# Editing a minibinder against a DUF2147 protein

The target was a DUF2147 domain-containing protein from Rhodobacterales.

Target sequence: MKKYLAIAVLLIATAGTAMANSPTGIWQLHRSKTNGIDHLNVQFGACGNAVCARIIEAIGVNGRPVASYPHVGKTIIRNMVHQGGGKYAGGTIWDPRRDKTFALEMQVRGGRIRAEACANAVLCRSFRWSRIR

Starting binder: GDEDDDVYFFRIMANKRTYRRFLSTILSAEDPPAFLRALLEHYFGLFDDDDDEDEIEDLVAEARRLLRQ

Predicted structure:
Amino acid sequence: MKKYLAIAVLLIATAGTAMANSPTGIWQLHRSKTNGIDHLNVQFGACGNAVCARIIEAIGVNGRPVASYPHVGKTIIRNMVHQGGGKYAGGTIWDPRRDKTFALEMQVRGGRIRAEACANAVLCRSFRWSRIR
Amino acid sequence: GDEDDDVYFFRIMANKRTYRRFLSTILSAEDPPAFLRALLEHYFGLFDDDDDEDEIEDLVAEARRLLRQ
């Protein structure tokens, strides 16, 4: 009688598909129209049970990093809570240029985010952000 | 325009009375585009050039459409 090879070939069906709708990583934000800055690049990562993003660099209109940019390292997006299906809400975005903070919602789909920042319950502005890494 | 551009919009909210009152306030102004421009400048900062005028007029038209629903 041969003993069974209990080779539990572990089916490592990892949750790889669940990560497709995560904002974690480095993203190019929407274009600015002022002060020689074309856009900010930010890094999303975990902050407690939520997701936050910090500014890692400002890219000038010439396509190069702006070494004098004063807000590198600062948190620009705070407390984004996953709602399911790649939707994140409950947090805020800080506009460093105007020093104003808005309620934020995001829909993450692969390499794109549709972001919606609201000044009040009704009046909002949408943005499109792209994954770099 | 392109759907990928930054745009202003009105968010439909569960409290429809507050939402409709906000839109009605804009439309009741003597000059609704000028009033809305002042709101956008107050909330989102200054506009840098005149190419936003078409977006403001589109927003006023959108407010009218939403109140007729």

All structures and binding changes were predicted by computer, not measured in the lab.

## Trial 1

The starting binder, the first baseline, received Arg11 to Phe and Asp52 to Glu. Loop residue Arg11 had formed salt bridges with target Glu105 and Glu116; Asp52 had no lasting contact. Our calculations indicated that the edits disfavored complex formation. No reliable pose emerged, plausibly because an uncharged ring cannot pair with glutamates.

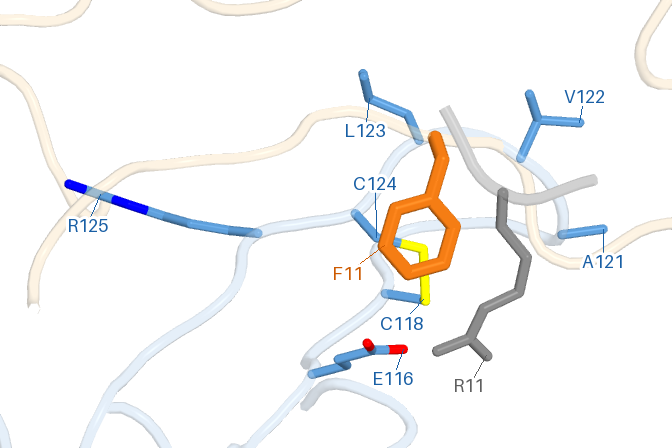
Arg11 (gray) to Phe (orange), overlaid on the baseline pose near target Glu116 and Val122 (blue). Each close-up shows one of several predicted models, with close polar atoms joined by dashes; only those that persist from model to model count as bonds in the text.

## Trial 2

Two loop edits followed, Asp4 to Pro and Met13 to Arg. Asp4 had grazed target Arg128, and Met13 had rested on target Ala121. The predicted interaction lost much strength against the baseline. The variant's placement was uncertain, leaving the cause unclear.

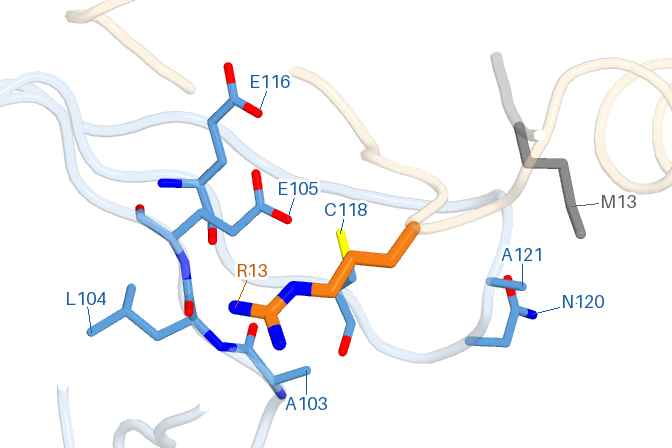
Met13 to Arg, overlaid on the baseline pose near target Asn120 and Ala121.

## Trial 3

The binder's strand received Phe9 to Met and Phe10 to Trp. Phe9 had covered target Glu116 and Cys124 through Ser126; Phe10 had met target Val122 and Leu123. The edits were predicted to render the binder far less potent at binding. No dependable complex resulted, suggesting that ring shape mattered at one or both positions.

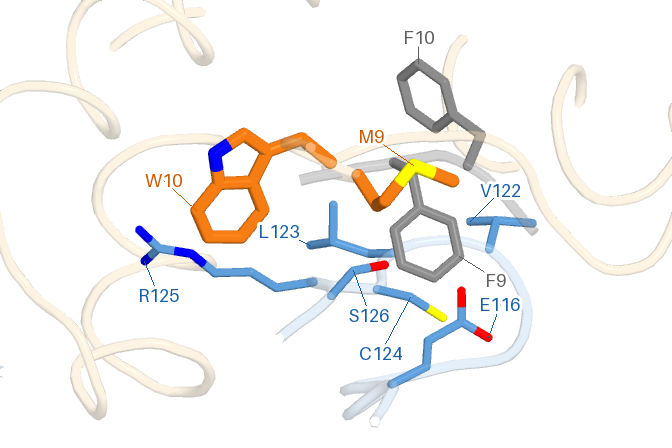
Phe9 to Met and Phe10 to Trp, beside target Glu116 and Val122 through Ser126.

## Trial 4

The strand edits were Asp6 to Gly and Tyr8 to Val. Asp6 had touched target Phe127, and Tyr8 had hydrogen-bonded to target Arg125. Versus the baseline, the variant was predicted to bind far tighter, and both edits were kept.

Gly6 made backbone hydrogen bonds with target Arg125 and Ser126, Val8 lay against that arginine, and binder Asp5 bonded to target Arg128's backbone. Flexible glycine and strand-favoring valine may together have extended the pairing between the two proteins' strands.

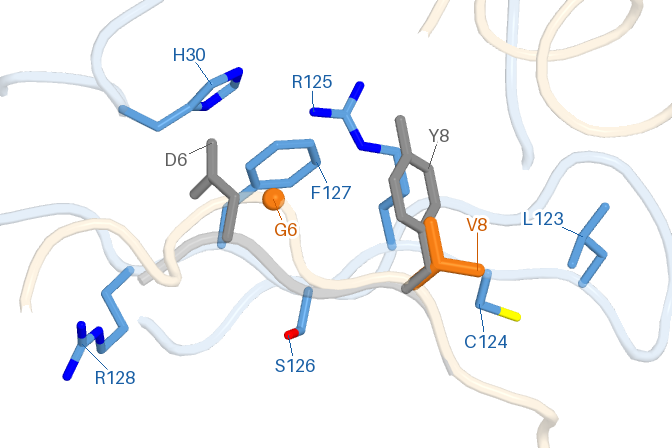
Asp6 to Gly and Tyr8 to Val, beside target Arg125, Ser126 and Phe127.

## Trial 5

Met13 to Asn and Asp50 to Glu altered loop residues that lacked stable target contacts in the new baseline. With these edits, predicted affinity climbed, and this variant became the baseline. Neither new residue engaged the target consistently, so the contacts did not explain the gain.

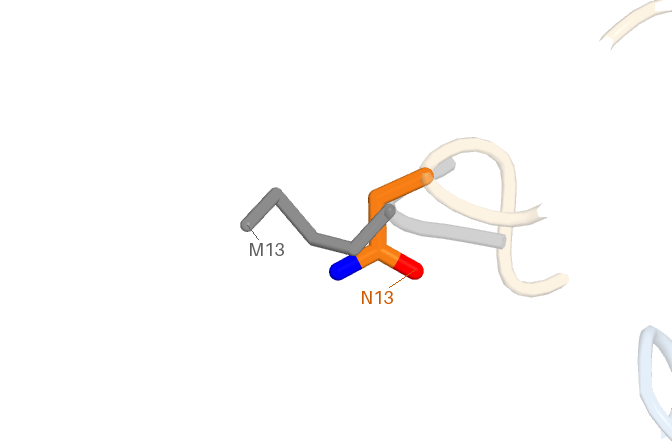
Met13 to Asn, with no target residue near enough to draw.

## Trial 6

Next came Asp4 to Ser and Phe9 to Tyr. Asp4 had formed a salt bridge with target Arg128, and Phe9 had lain across the target's strand. The modelled interface bound far worse. Tyr9 added a hydrogen bond to target Glu116, but Ser4 disengaged and binder Arg11 lost target Glu105. The missing salt bridges or the added hydroxyl could have been responsible.

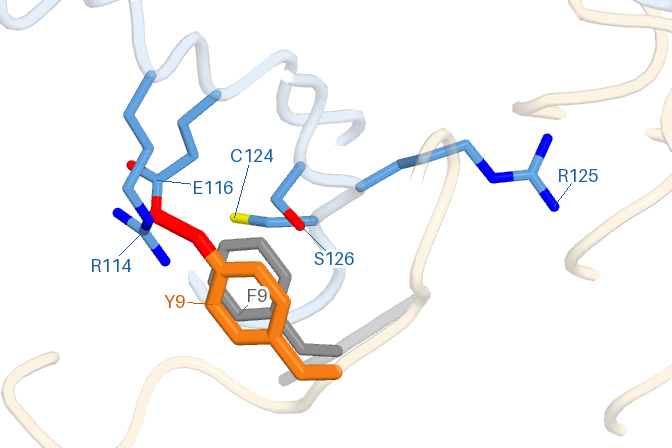
Phe9 to Tyr, near target Arg114, Glu116 and Ser126.

## Trial 7

Asp5 to Pro accompanied Phe9 to Glu. Loop residue Asp5 had brushed the target around His30 and Phe127, while Phe9 had pressed against target Glu116. Our calculations indicated that the pair strongly disfavored complex formation. No trustworthy pose was found; replacing the ring probably removed packing and brought two negative charges together.

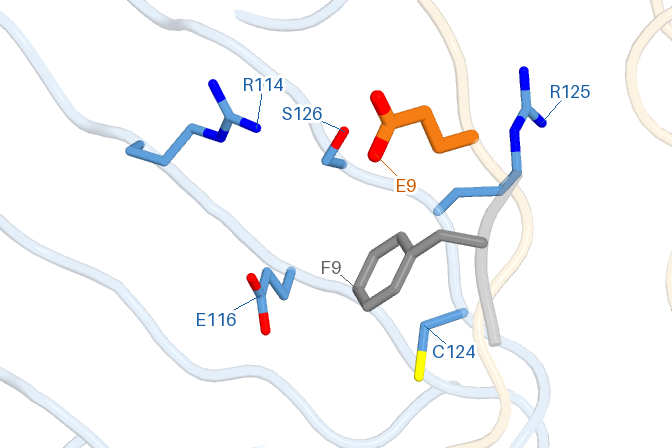
Phe9 to Glu, overlaid on the baseline pose near target Arg114 and Glu116.

## Trial 8

Glu3 to Ile was paired with Phe9 to Glu. Glu3 had no regular partner, whereas Phe9 had covered target Glu116 and Cys124. The computed interaction lost considerable strength against the baseline. Glu9 formed a salt bridge with target Arg114 but sat near target Glu116, and binder Gly6 lost its backbone bonds. Repulsion and lost packing likely outweighed the new bridge.

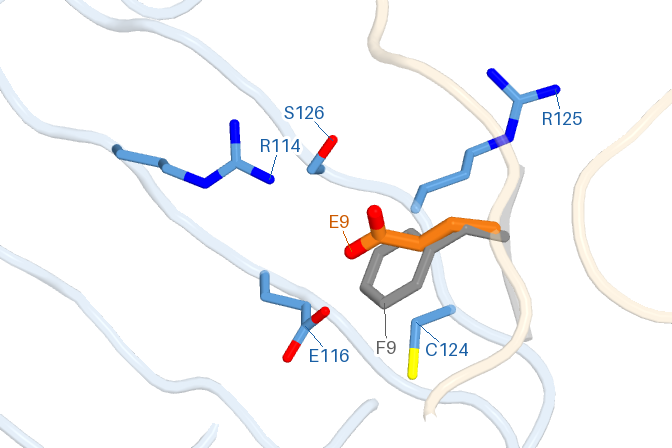
Phe9 to Glu, beside target Arg114, Glu116 and Cys124.

## Trial 9

The loop edits were Asp5 to Pro and Leu46 to Asp. Both old residues had touched the target lightly, Leu46 at target Arg125. The edits were expected to leave the binder far less potent at binding. It could not be placed reliably. Proline may have distorted the approach to the strand, though it was never tried alone.

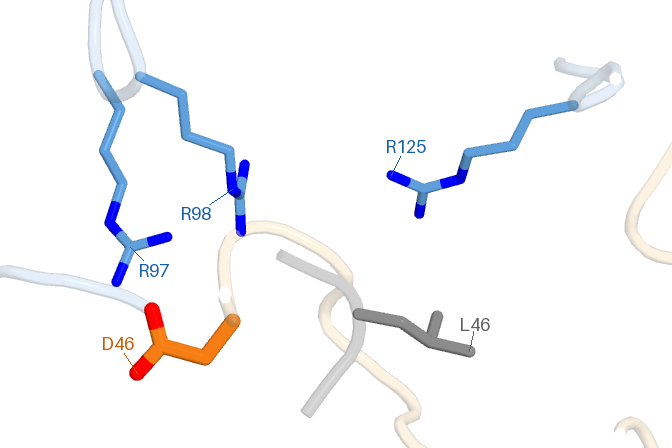
Leu46 to Asp, overlaid on the baseline pose near target Arg97, Arg98 and Arg125.

## Trial 10

Arg11 to Tyr came with Tyr43 to Trp. Arg11 had paired with target Glu105 and Glu116; Tyr43, in the second helix, had leaned on target Ala119 and Leu123. Compared with the baseline, predicted binding was far weaker. The pose was unresolved, again consistent with a need for Arg11's charge, although tryptophan's bulk may have contributed.

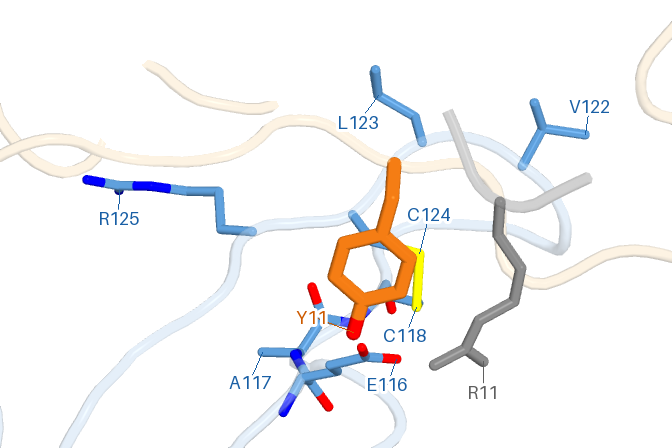
Arg11 to Tyr, overlaid on the baseline pose near target Glu116 and Cys124.

## Trial 11

This trial combined Phe10 to Ala and Phe44 to Asn. Phe10 had contacted target Val122 and Leu123; Phe44, in the second helix, had nestled among target Phe102, Ala119 and Leu123 through Arg125. With these edits, predicted affinity fell steeply. No convincing complex remained, probably because the smaller side chains left a largely hydrophobic surface uncovered.

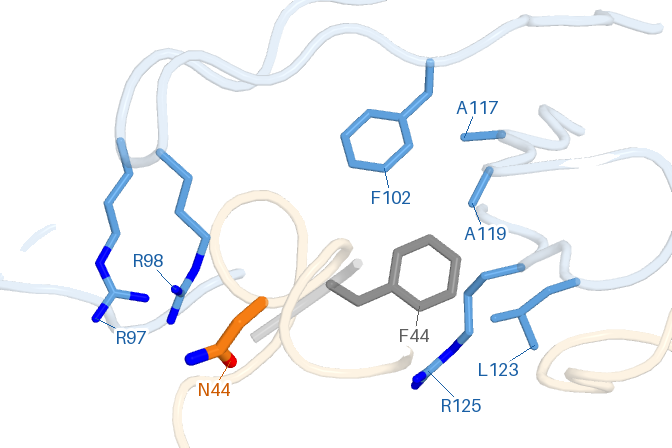
Phe44 to Asn, near target Phe102, Ala119 and Leu123.

## Trial 12

Phe10 to Tyr joined Gly45 to Glu. Phe10 had rested on target Val122 and Leu123, and loop residue Gly45 had skimmed target Arg98. The modelled interface bound much worse. Glu45 gained a salt bridge with that arginine, but the binder shifted: Tyr10 moved to target Arg125, and backbone bonds broke. Disturbed strand pairing likely cost more than the bridge supplied.

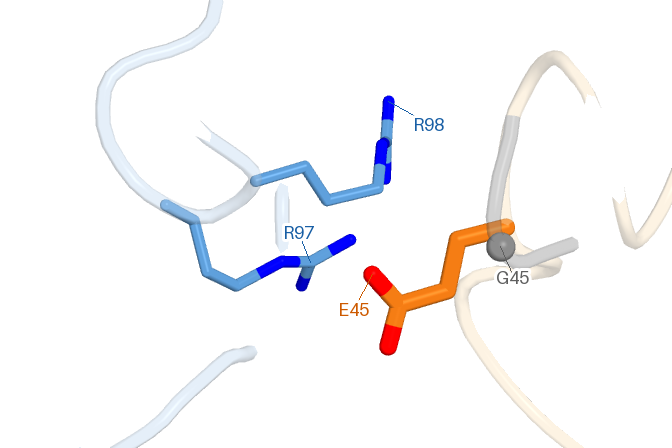
Gly45 to Glu, beside target Arg97 and Arg98.

## Trial 13

The edits were Asp5 to Glu and Phe9 to Tyr. Asp5 had made glancing contacts, and Phe9 had sat against target Glu116 and Cys124 through Ser126. Our calculations indicated that the edits heavily disfavored complex formation. Glu5 stayed peripheral, while Tyr9 kept the packing and hydrogen-bonded to target Glu116. The contacts offered no explanation, but a second loss with Tyr9 cast suspicion on its hydroxyl.

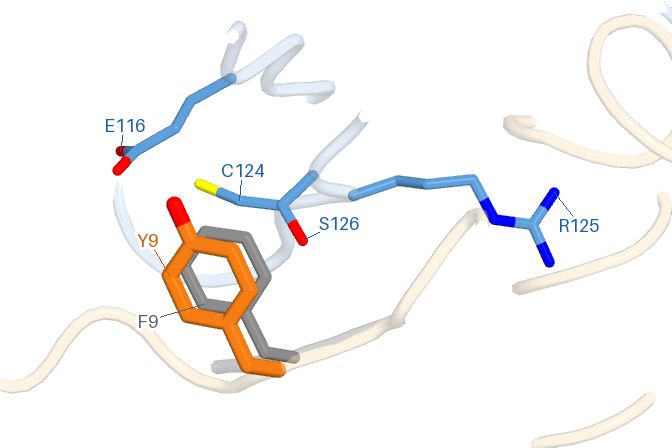
Phe9 to Tyr, beside target Glu116, Cys124 and Ser126.

## Trial 14

Asp5 to Glu was combined with His42 to Tyr. Both old residues had only brushed the target, helical His42 at target Lys100. The predicted interaction roughly kept the baseline's strength, and neither edit was retained. Glu5 and Tyr42 made backbone hydrogen bonds to target Arg125 and Arg98, respectively, while binder Phe44 lost its bond to the latter. These changes may have balanced out.

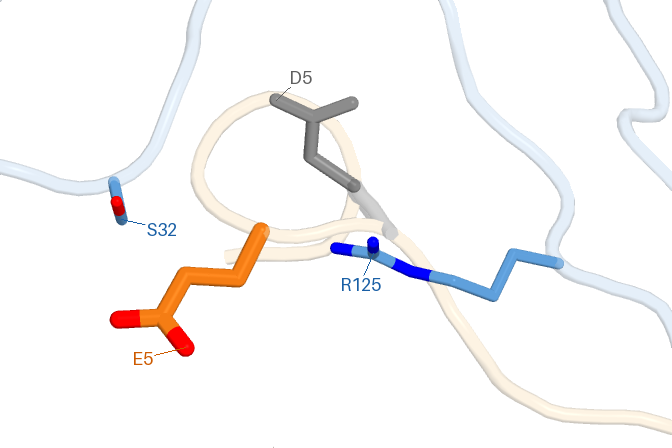
Asp5 to Glu near target Ser32 and Arg125, with the baseline overlaid on the variant's pose.

## Trial 15

The loops received Asp4 to Pro and Leu46 to Gly. Asp4 had paired with target Arg128, and Leu46 had grazed target Arg125. The edits were predicted to leave the binder about equally potent at binding, so the baseline stood. Pro4 lost the salt bridge, while Gly46 gained a backbone bond to target Arg125. The bridge seemed dispensable, pointing tentatively to binder Arg13 and Tyr9 as the liabilities in trials 2 and 6.

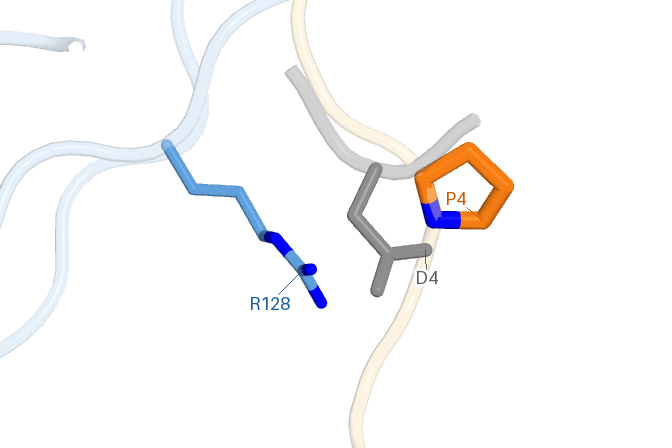
Asp4 to Pro, beside target Arg128.

## Trial 16

Phe10 to His came with Asp49 to Asn. Phe10 had covered target Val122 and Leu123; loop residue Asp49 had no persistent partner. Against the baseline, the variant was computed to bind far more weakly. His10 hydrogen-bonded to target Glu116, and binder Val8 took up backbone pairing with target Cys124. The polar ring may have encouraged the strand to slip out of register.

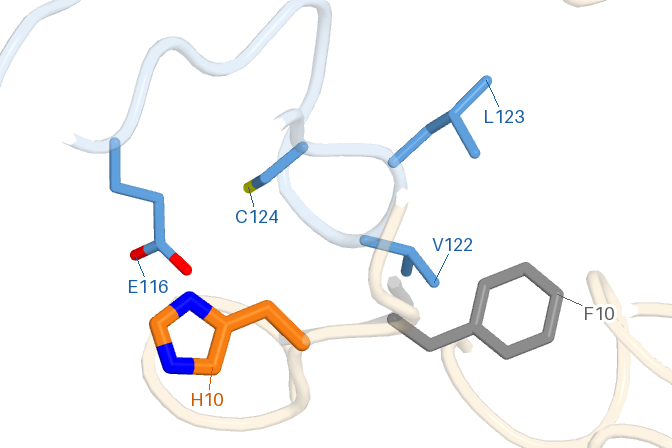
Phe10 to His, near target Glu116, Val122 and Cys124.

## Trial 17

Phe9 to Glu was paired with Asp48 to Lys. Phe9 had lain on the target's strand, and loop residue Asp48 had formed a salt bridge with target Arg97. With these edits, predicted affinity slipped. Lys48 disengaged, and Glu9 hydrogen-bonded to target Ser126 but again sat near target Glu116, suggesting repulsion.

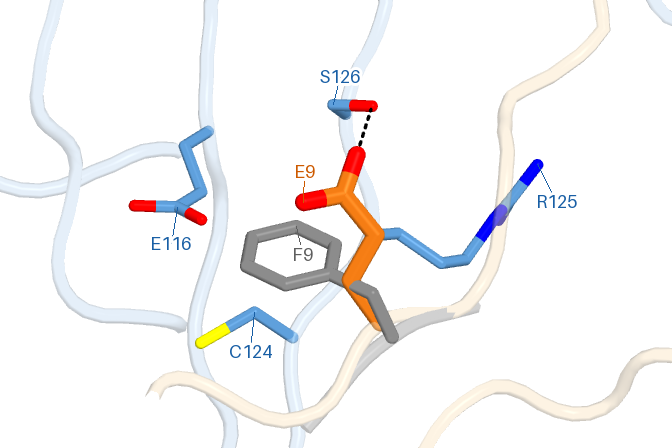
Phe9 to Glu, beside target Glu116 and Ser126.

## What the target wants from a binder

The best design carried Asp6 to Gly, Tyr8 to Val, Met13 to Asn and Asp50 to Glu. It was confidently modelled and predicted to bind far better than the start.

Final binder: GDEDDGVVFFRINANKRTYRRFLSTILSAEDPPAFLRALLEHYFGLFDDEDDEDEIEDLVAEARRLLRQ

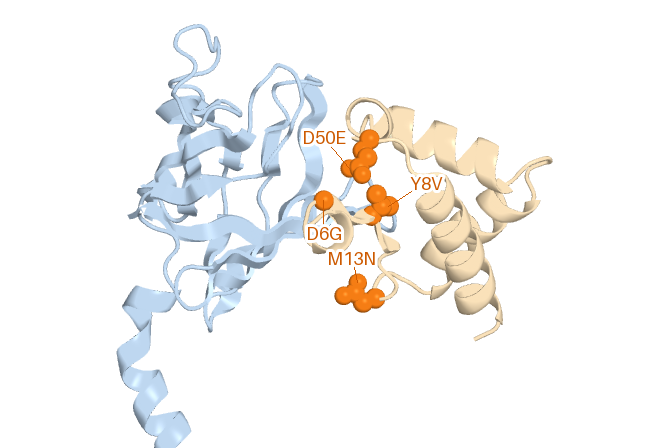
The final complex, with the target pale blue, the binder pale orange and edited side chains as orange spheres.

The predictions favored a binder strand paired backbone to backbone with target Val122 through Ser126, with Gly6 and Val8 helping as a pair. They preferred phenylalanine at binder positions 9 and 10, and positively charged Arg11 facing target Glu105 and Glu116. From the binder's helices, aromatic or hydrophobic Tyr19, Phe22, Leu40, Tyr43 and Phe44 covered the patch around target Val122 and Leu123, though the first three were never edited.

Because edits always came in pairs, individual effects remained inferences. The predictions disfavored variants with an acid or hydroxyl at binder position 9, a smaller, larger or more polar residue at 10, or an uncharged ring at 11. New salt bridges did not rescue variants whose strand pairing was disturbed.